Glyoxalase minibinder: sequence changes and their predicted effects

The target is a glyoxalase from a Rhodospirillaceae bacterium.

Target sequence: MKRRLLRLKLDNSPRENAMIFQLSHVAIPVTDMTAMRRFYTKTLGFVVTDQKGEYPGETVFMSANPNEHHQVVLAANGGTVDTDAVLGHFAMRVGSLQELKRLRQRLIESDIGPLRCLSHGTTWSVYFRDPENTQIEILTDTPWHVAQPCGFEVDFDQPEEELIVKTEAHARTLPGFRPRADWSANHSAIIKNYS

Starting binder sequence: GPPTADELMDAVDAAFFRWKNAGGKDQKLLDAFIDAADAFFDKLEADPIPYEPSDDRQLTFMLDNAYAVVGPDNQARLQGIADRAEEFR

Here is the predicted structure of the unmutated complex.
């Protein structure tokens, strides 16, 4: 028999500093890129979506999710990762550029730094380190796709609309620029055929 | 010895990303990608080797991405590779 729940009118609005984070991707340091690339593609069914360097790659971007450009990034010889670390970095997604700007401000007020603030063309991102020196990326999606890797510094002190306009203008000059929806639709078709 | 199917597929991957990373407009690099894909399927025709689903997934991703950005003559060539892949499926 189902219990009847007490219904209360409560203000359930999150506090301004409360955010919903979603795990986006991880970056893994590798010593044998060929073996790791083959494991993720042949054994787990990931596809390589982008690559820096000559095969087998200095940095390899992979996804098995139609809505993600990458879920796993493999980095050789300490690309963006310390070879002594178990994890290079992990990335979490917030819901808006406004939330990302608020996070940056909170980090500054909490004396967290240094901060690296940039766009990958596909995201706006803030990088920092936690108290045990793990690299954290907090990001939100742009409406665009750009070939990865890609990175350029952005000024988060600008009003949101100006930041968006400047980011789009620069992204349009970069390789592979297209609407995110177009890239995602193409990727979704590929993944569904093998799911 | 002669290249294995896996080594030929590695060459397909290498040629594709070389073309893509150079900006996706170099005809000689695109030709090398197409030639590498043809050599891979030539190997599968000559030897009774399974066409692995993982190779099909990766090749399909690469063909679709190239097809989206090249002109009609090159689209026809990429469709030719896709038609070969279908014969092995």
């Amino acid at each position: 028999m189902k219990r009847r729940l007490l219904r209360l009118k409560l203000d359930n609005s999150p506090r301004e500093n409360a955010m919903i984070f979603q795990l986006s991707h991880v970056a893994i340091p590798v010593t044998d890129m060929t073996a790791m690339r083959r494991f993720y593609t042949k054994t787990l069914g990931f596809v390589v979506t982008d690559q820096k360097g000559e095969y087998p790659g200095e940095t390899v971007f992979m996804s098995a999710n139609p809505n993600e450009h990458h879920q796993v990034v493999l980095a050789a010889n300490g690309g963006t990762v310390d070879t002594d670390a178990v994890l290079g970095h992990f990335a979490m997604r917030v819901g808006s550029l406004q939330e990302l700007k608020r996070l940056r401000q909170r980090l500054i007020e909490s004396d967290i730094g240094p901060l690296r603030c940039l766009s990958h063309g596909t995201t706006w991102s803030v990088y920092f380190r936690d108290p045990e020196n793990t690299q954290i990326e907090i990001l939100t999606d742009t409406p665009w796709h750009v070939a990865q890797p890609c990175g350029f510094e952005v000024d988060f002190d600008q009003p949101e609309e100006e930041l968006i306009v400047k980011t789009e203008a620069h992204a349009r000059t970069l390789p592979g620029f297209r609407p995110r929806a177009d890239w995602s639709a193409n990727h979704s078709a590929i993944i569904k055929n093998y799911s | 010895g002669p290249p294995t199917a896996d080594e030929l597929m590695d060459a397909v991957d290498a040629a594709f990303f070389r073309w893509k990373n150079a900006g996706g407009k170099d005809q000689k690099l695109l030709d090398a990608f197409i030639d590498a894909a043809d050599a891979f399927f030539d190997k599968l025709e000559a030897d009774p080797i399974p066409y692995e689903p993982s190779d099909d997934r990766q090749l399909t991703f690469m063909l679709d991405n190239a097809y989206a950005v090249v002109g009609p003559d090159n689209q026809a060539r990429l469709q030719g590779i896709a038609d070969r892949a279908e014969e092995f499926r």

None of these binders has been made or tested; the structures and the effects on binding are all computed predictions.

Round 1 changed Ser54 to Asn and Phe61 to Tyr. Against the target, the pair was predicted to be favorable, and both became part of the current lead. The two positions lie on the binder's third helix. Ser54 had only rested against target Lys42, whereas Asn54 also hydrogen-bonded to that residue's backbone and reached Gly45. Phe61 had sat against Thr49, Trp183 and Ile190. Tyr61 kept Thr49 and Ile190, exchanged Trp183 for Val47 and His187, and hydrogen-bonded to His187. A likely reason is that both new side chains added polar contacts without giving up packing.

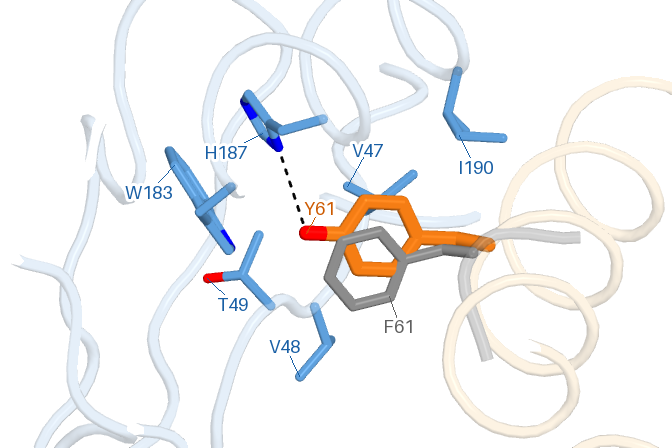
Phe61 to Tyr on the binder, with target residues Thr49, Trp183, His187 and Ile190 among those drawn; the old side chain is gray, the new one orange and the target blue. Here and below, any dashes link polar atoms that lie close in one sampled model; the description keeps to bonds found in a majority of the models.

Round 2 changed Asp56 to Trp and Arg57 to Met, again on helix 3. Given these two substitutions, the binder would likely bind the target worse, so the current lead was kept. Asp56 had hydrogen-bonded to target Tyr194 through both its side chain and its backbone; Trp56 only packed against that tyrosine. Met57 still touched Val47 and Tyr194 but lost Arg57's hydrogen bonds to the backbone of Gly45 and Ile191. The lost polar contacts probably cost more than the added bulk returned, though the round cannot divide the blame between the two.

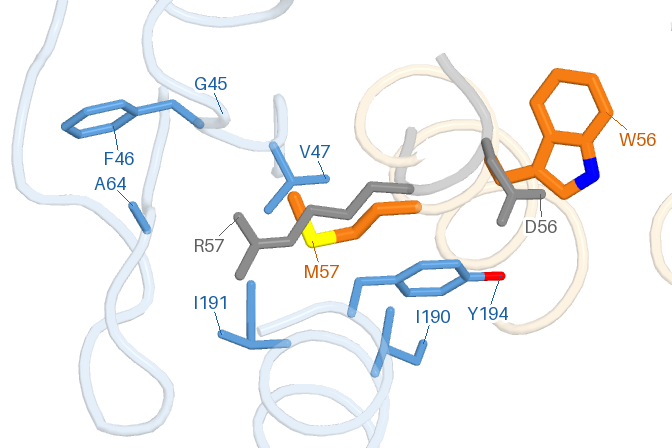
Asp56 to Trp and Arg57 to Met on the binder, near target residues Gly45, Val47, Ile191 and Tyr194.

Round 3 changed Asn21 to Thr on helix 1, Gln58 to Arg on helix 3 and Arg89 to Met at the chain's end. Together they were predicted to weaken binding by a large margin, and none was kept. In the lead, Asn21 hydrogen-bonded to the backbone of target Gln51, Gln58 did the same at Val48 while packing on Val47, and Arg89 hydrogen-bonded to Tyr194. The model did not settle on a reliable arrangement for the new complex, so there are no new contacts to compare and the cause stays open.

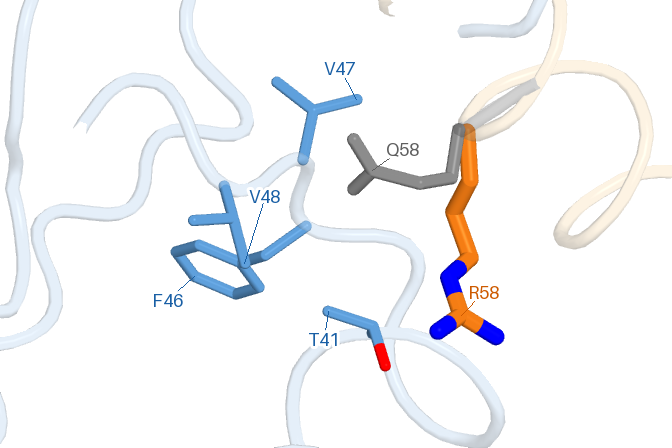
Gln58 to Arg on the binder, with target residues Thr41, Phe46, Val47 and Val48.

Round 4 changed Asp26 to Ser, Asn54 to Ala and Tyr61 to Phe. Applied to this binder, the set was predicted to be detrimental to binding the target, and the lead was unchanged. Residue 26, in a loop, had no steady contact with the target before or after. Ala54 still touched Lys42 but lost the hydrogen bond to its backbone and the contact with Gly45. Phe61 regained Trp183 but gave up Val47 and His187, including the hydrogen bond to the histidine. The loss of polar groups at 54 and 61 is a plausible cause, with their shares unknown.

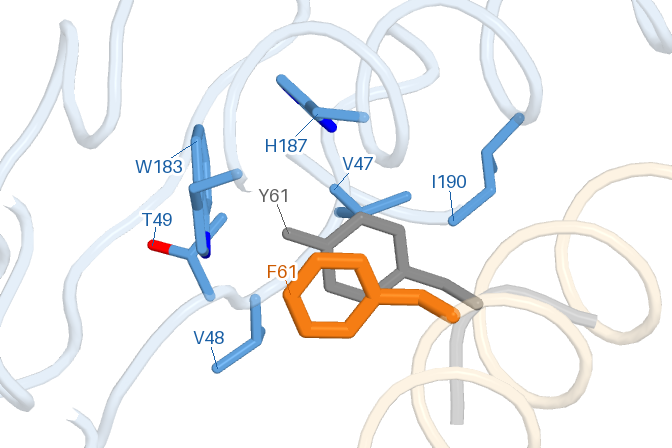
Tyr61 to Phe on the binder, with target residues Val47, Thr49, Trp183, His187 and Ile190.

Round 5 changed Asp13 to Ser on helix 1, and Pro53 to Glu and Gln58 to Asn on helix 3. Against the target, this combination was predicted to be favorable, and all three joined the current lead. Asp13's salt bridge with target Arg37 gave way to a hydrogen bond from Ser13, and its contact with Tyr55 disappeared. Residue 53 stayed at the margin, near Tyr194. Asn58 hydrogen-bonded to the backbone of both Phe46 and Val48, where Gln58 had reached only Val48. That extra bond may have helped, but some contacts with Tyr194 were lost elsewhere, and the round does not isolate any one change.

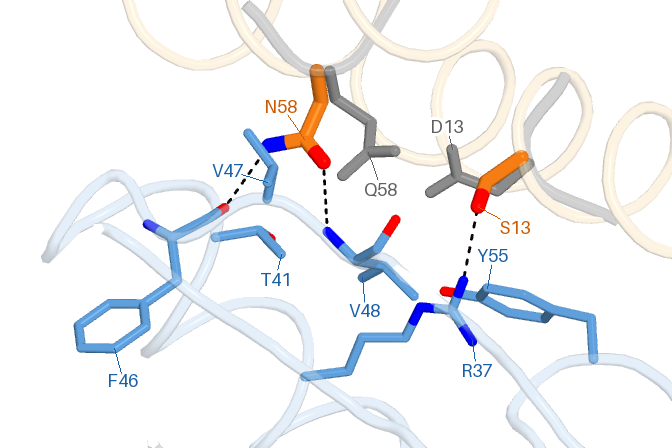
Asp13 to Ser and Gln58 to Asn on the binder, with target residues Arg37, Phe46, Val47, Val48 and Tyr55.

Round 6 changed Ala14 to Tyr on helix 1, and Asn54 to Lys and Arg57 to Phe on helix 3. With these substitutions the binder would likely bind the target much worse, and the lead stood. Tyr14 gained contacts with target Arg37, Gln51, Tyr55 and Glu58, yet the neighboring Asp10 lost its contacts with Tyr55. Lys54 still lay against Lys42 and Gly45 but no longer hydrogen-bonded to the Lys42 backbone, and Phe57 kept only Val47. A positive charge placed against Lys42 is one likely penalty among several possible ones.

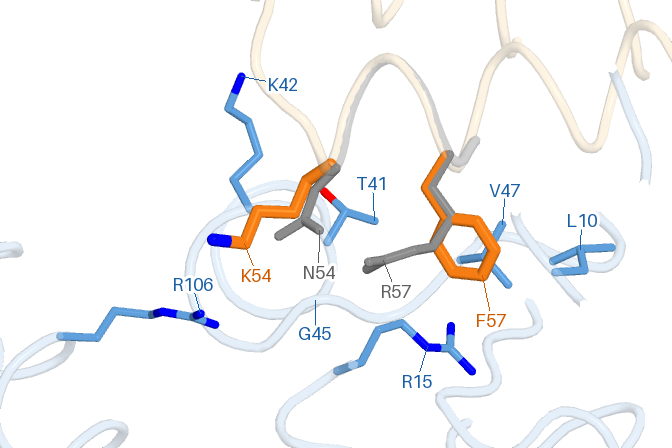
Asn54 to Lys and Arg57 to Phe, with the old binder laid onto the new pose, near target residues Thr41, Lys42, Gly45 and Val47.

Round 7 changed Glu53 to Pro and Asn54 to Gly, neighbors at the start of helix 3. The pair was predicted to weaken binding, and the lead was retained. Residue 53 had hardly met the target as Glu and had no steady contact as Pro. Gly54 lost the hydrogen bond to the Lys42 backbone and nearly all of the packing there. On helix 1, Asp6 and Asp10 shifted their salt bridges among the target's arginines. The simplest reading is that glycine has no side chain with which to replace what Asn54 was doing.

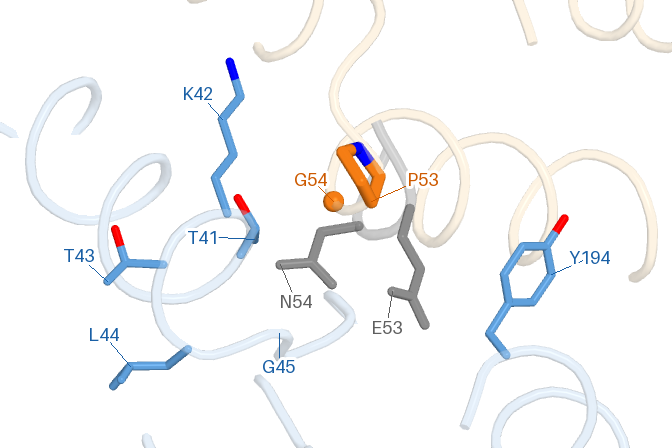
Glu53 to Pro and Asn54 to Gly on the binder, with target residues Thr41, Lys42, Gly45 and Tyr194.

Round 8 changed Asn21 to Arg on helix 1, and Asp55 to Tyr and Met62 to Trp on helix 3. Applied to this binder, the three were predicted to be beneficial for binding the target, and they were carried forward. Arg21 gave up the Gln51 backbone but hydrogen-bonded to the backbone of Gln148 and Pro149, despite lying near the like-charged Lys52. Tyr55 lost Asp55's salt bridge with Lys42 and made no steady contact of its own. Trp62 gained a hydrogen bond to the Val48 backbone, where Met62 had touched nothing steadily. The new polar contacts at 21 and 62 may have outweighed the lost salt bridge.

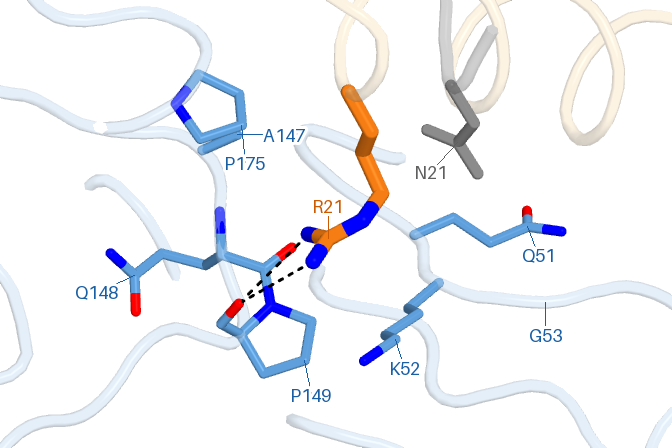
Asn21 to Arg on the binder, with target residues Gln51, Lys52, Gln148 and Pro149.

Round 9 changed Asp6 to Lys on helix 1 and Asp64 to Glu on helix 3. Against the target, the pair was predicted to be unfavorable, and neither was adopted. Asp6 had packed on Arg38 and formed a salt bridge with it; Lys6 lost both and hydrogen-bonded to target Tyr55 instead. Glu64 packed on Ile190 just as Asp64 had. Reversing the charge beside a basic part of the target is the likelier problem, although the change at 64 was never tested alone.

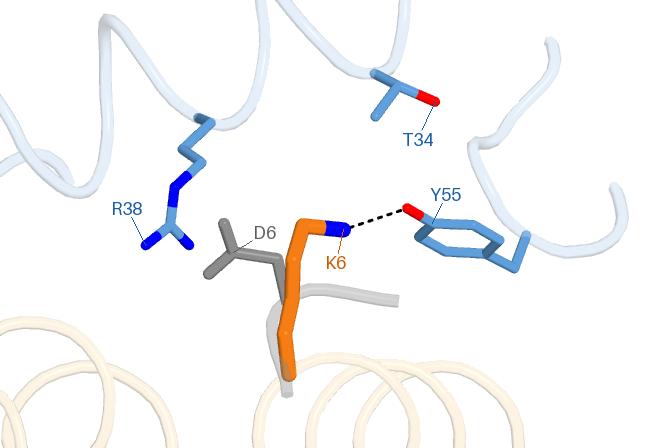
Asp6 to Lys on the binder, with target residues Thr34, Arg38 and Tyr55.

Round 10 changed Asp10 to Asn on helix 1, Glu52 to Lys in the loop before helix 3, and Arg57 to Ile. A binder with this trio would likely bind the target much worse, so the lead held. Asn10 kept a hydrogen bond to Arg37 but lost the salt bridges with Arg37 and Arg38. Lys52 lost Glu52's salt bridge with Lys42. Ile57 still packed on Val47 and Tyr194 but not Gly45, and it could not hydrogen-bond to the Thr41 backbone as Arg57 had. Removing negative charge that faced basic target residues probably contributed.

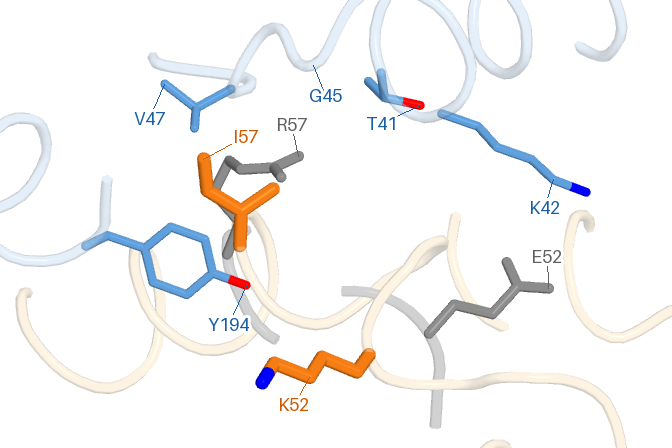
Glu52 to Lys and Arg57 to Ile on the binder, with target residues Thr41, Lys42, Gly45, Val47 and Tyr194.

Round 11 changed Ser13 to Asp and Asn58 to Gln, returning both positions to their starting residues. This was predicted to weaken binding greatly, and the lead did not change. Ser13 had hydrogen-bonded to target Arg37 and Gln51, and Asn58 to the backbone of Phe46 and Val48. No dependable placement of the altered binder emerged, so its contacts cannot be read. The starting design had carried the same two residues in a different setting, and the size of the drop remains unexplained.

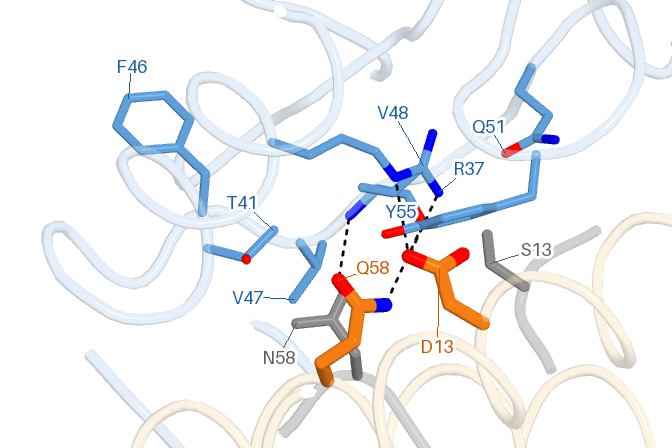
Ser13 to Asp and Asn58 to Gln on the binder, with target residues Arg37, Gln51, Phe46 and Val48.

Round 12 changed Glu52 to Asn in the loop and Asn65 to Asp on helix 3. Applied to this binder, the pair was predicted to be roughly neutral for binding the target, and the lead was not replaced. Asn52 packed on Lys42 but lost the salt bridge. Asp65 exchanged a hydrogen bond with target Asn186 for a salt bridge with Arg178. One charge pair went as another arrived, which may be why the two states came out so close.

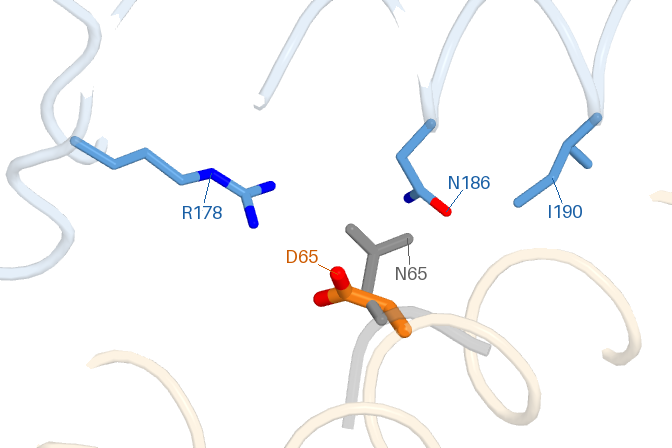
Asn65 to Asp on the binder, with target residues Arg178, Asn186 and Ile190.

Round 13 changed Asp6 to Ile on helix 1 and Ala82 to Leu on helix 4. Against the target, the pair was predicted to be favorable, and both entered the current lead. Ile6 lost Asp6's salt bridge with Arg38 but still packed against that residue. Position 82 had no steady target contact in either form. Some packing was gained elsewhere, including Trp62 on Val48, but the contacts do not clearly explain the improvement.

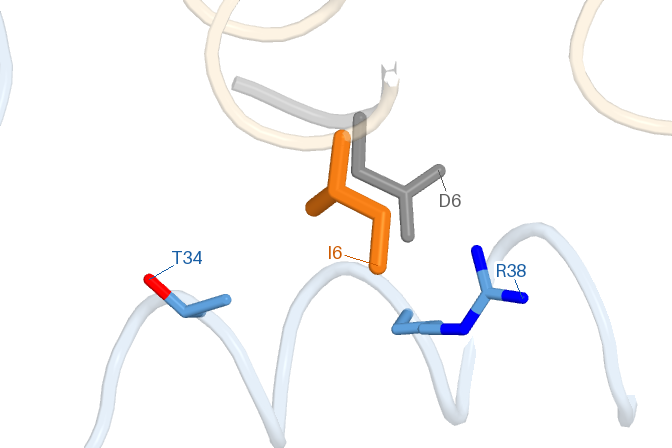
Asp6 to Ile on the binder, with target residues Thr34 and Arg38.

Round 14 changed Asn54 to Asp, Arg57 to Leu and Trp62 to Met, all on helix 3. With them, the binder would likely bind the target much worse, and the lead was kept. Before the change, Asn54 packed on Thr41 and Lys42, Arg57 hydrogen-bonded to the Thr41 backbone, and Trp62 bonded to and packed on Val48. The modelled complex was too uncertain to show what replaced these contacts. Leu and Met cannot supply the lost side-chain hydrogen bonds, which may be part of the reason.

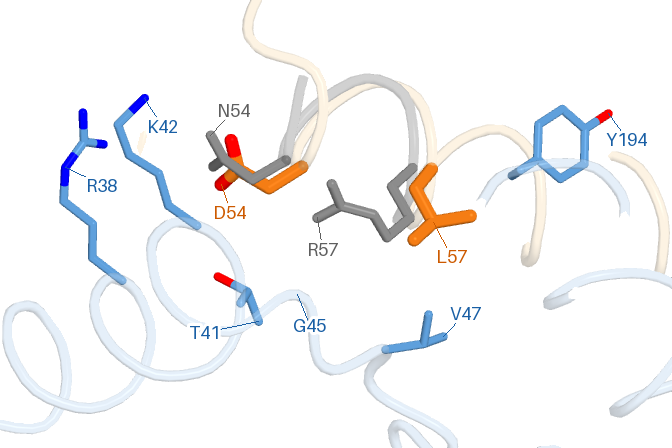
Asn54 to Asp and Arg57 to Leu on the binder, with target residues Thr41, Lys42, Gly45 and Val47.

Round 15 changed Arg21 to Leu on helix 1 and Asn58 to Gln on helix 3. The two were predicted to weaken binding severely, and neither was taken up. Leu21 still packed on Lys52 but lost the hydrogen bonds to the backbone of Gln148 and Pro149. Gln58 kept Val48 and lost Phe46. Fewer polar contacts at both sites fit the result, without showing which mattered more.

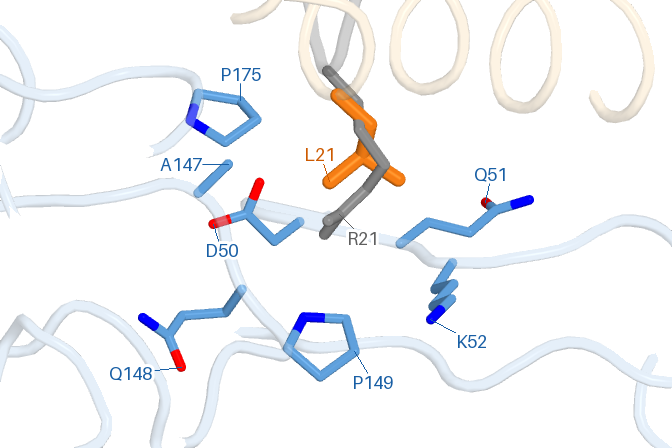
Arg21 to Leu on the binder, with target residues Lys52, Gln148 and Pro149.

The best design overall was the lead from round 13, predicted to bind far better than the starting binder.

Final binder sequence: GPPTAIELMDAVSAAFFRWKRAGGKDQKLLDAFIDAADAFFDKLEADPIPYEENYDRNLTYWLDNAYAVVGPDNQARLQGILDRAEEFR

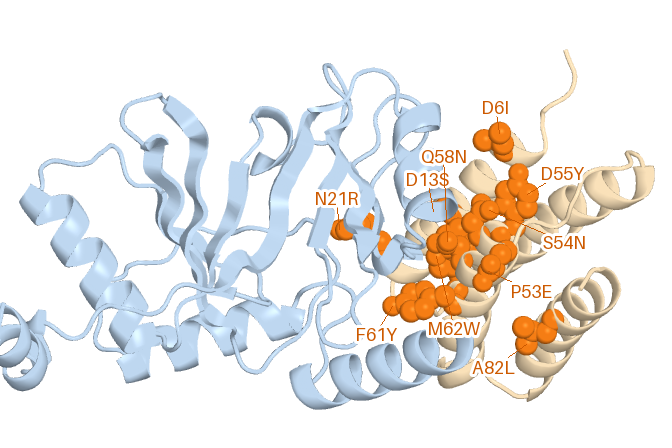
The whole final complex, target in pale blue and binder in pale orange, with the side chains that differ from the start as orange spheres.

For this target, the predictions favor a binder whose third helix offers polar side chains to the exposed backbone around target residues 41 to 48. Arg57 was the steadiest case: Met, Phe, Ile and Leu each came out worse, always alongside other changes. At 54, Asn did better than Ala, Gly, Lys or Asp, and at 58, Asn was favored over Gln and Arg. Tyr61, which pairs packing with a hydrogen bond to His187, was preferred to Phe, and Trp62 to Met. On helix 1, Arg21 suited the backbone at Gln148 and Pro149 better than Leu. Facing the target's basic Arg37, Arg38 and Lys42, acidic residues at 10 and 52 look worth keeping, though Asn52 was tolerated in one pairing. Charge is not essential everywhere, since Ile6 was favored over Asp6 while Lys6 was not. The things to avoid are added lysines facing that basic patch and greasy replacements for side chains that hydrogen-bond to backbone. Every round changed at least two residues, so these preferences are inferences from combinations, not effects measured one residue at a time.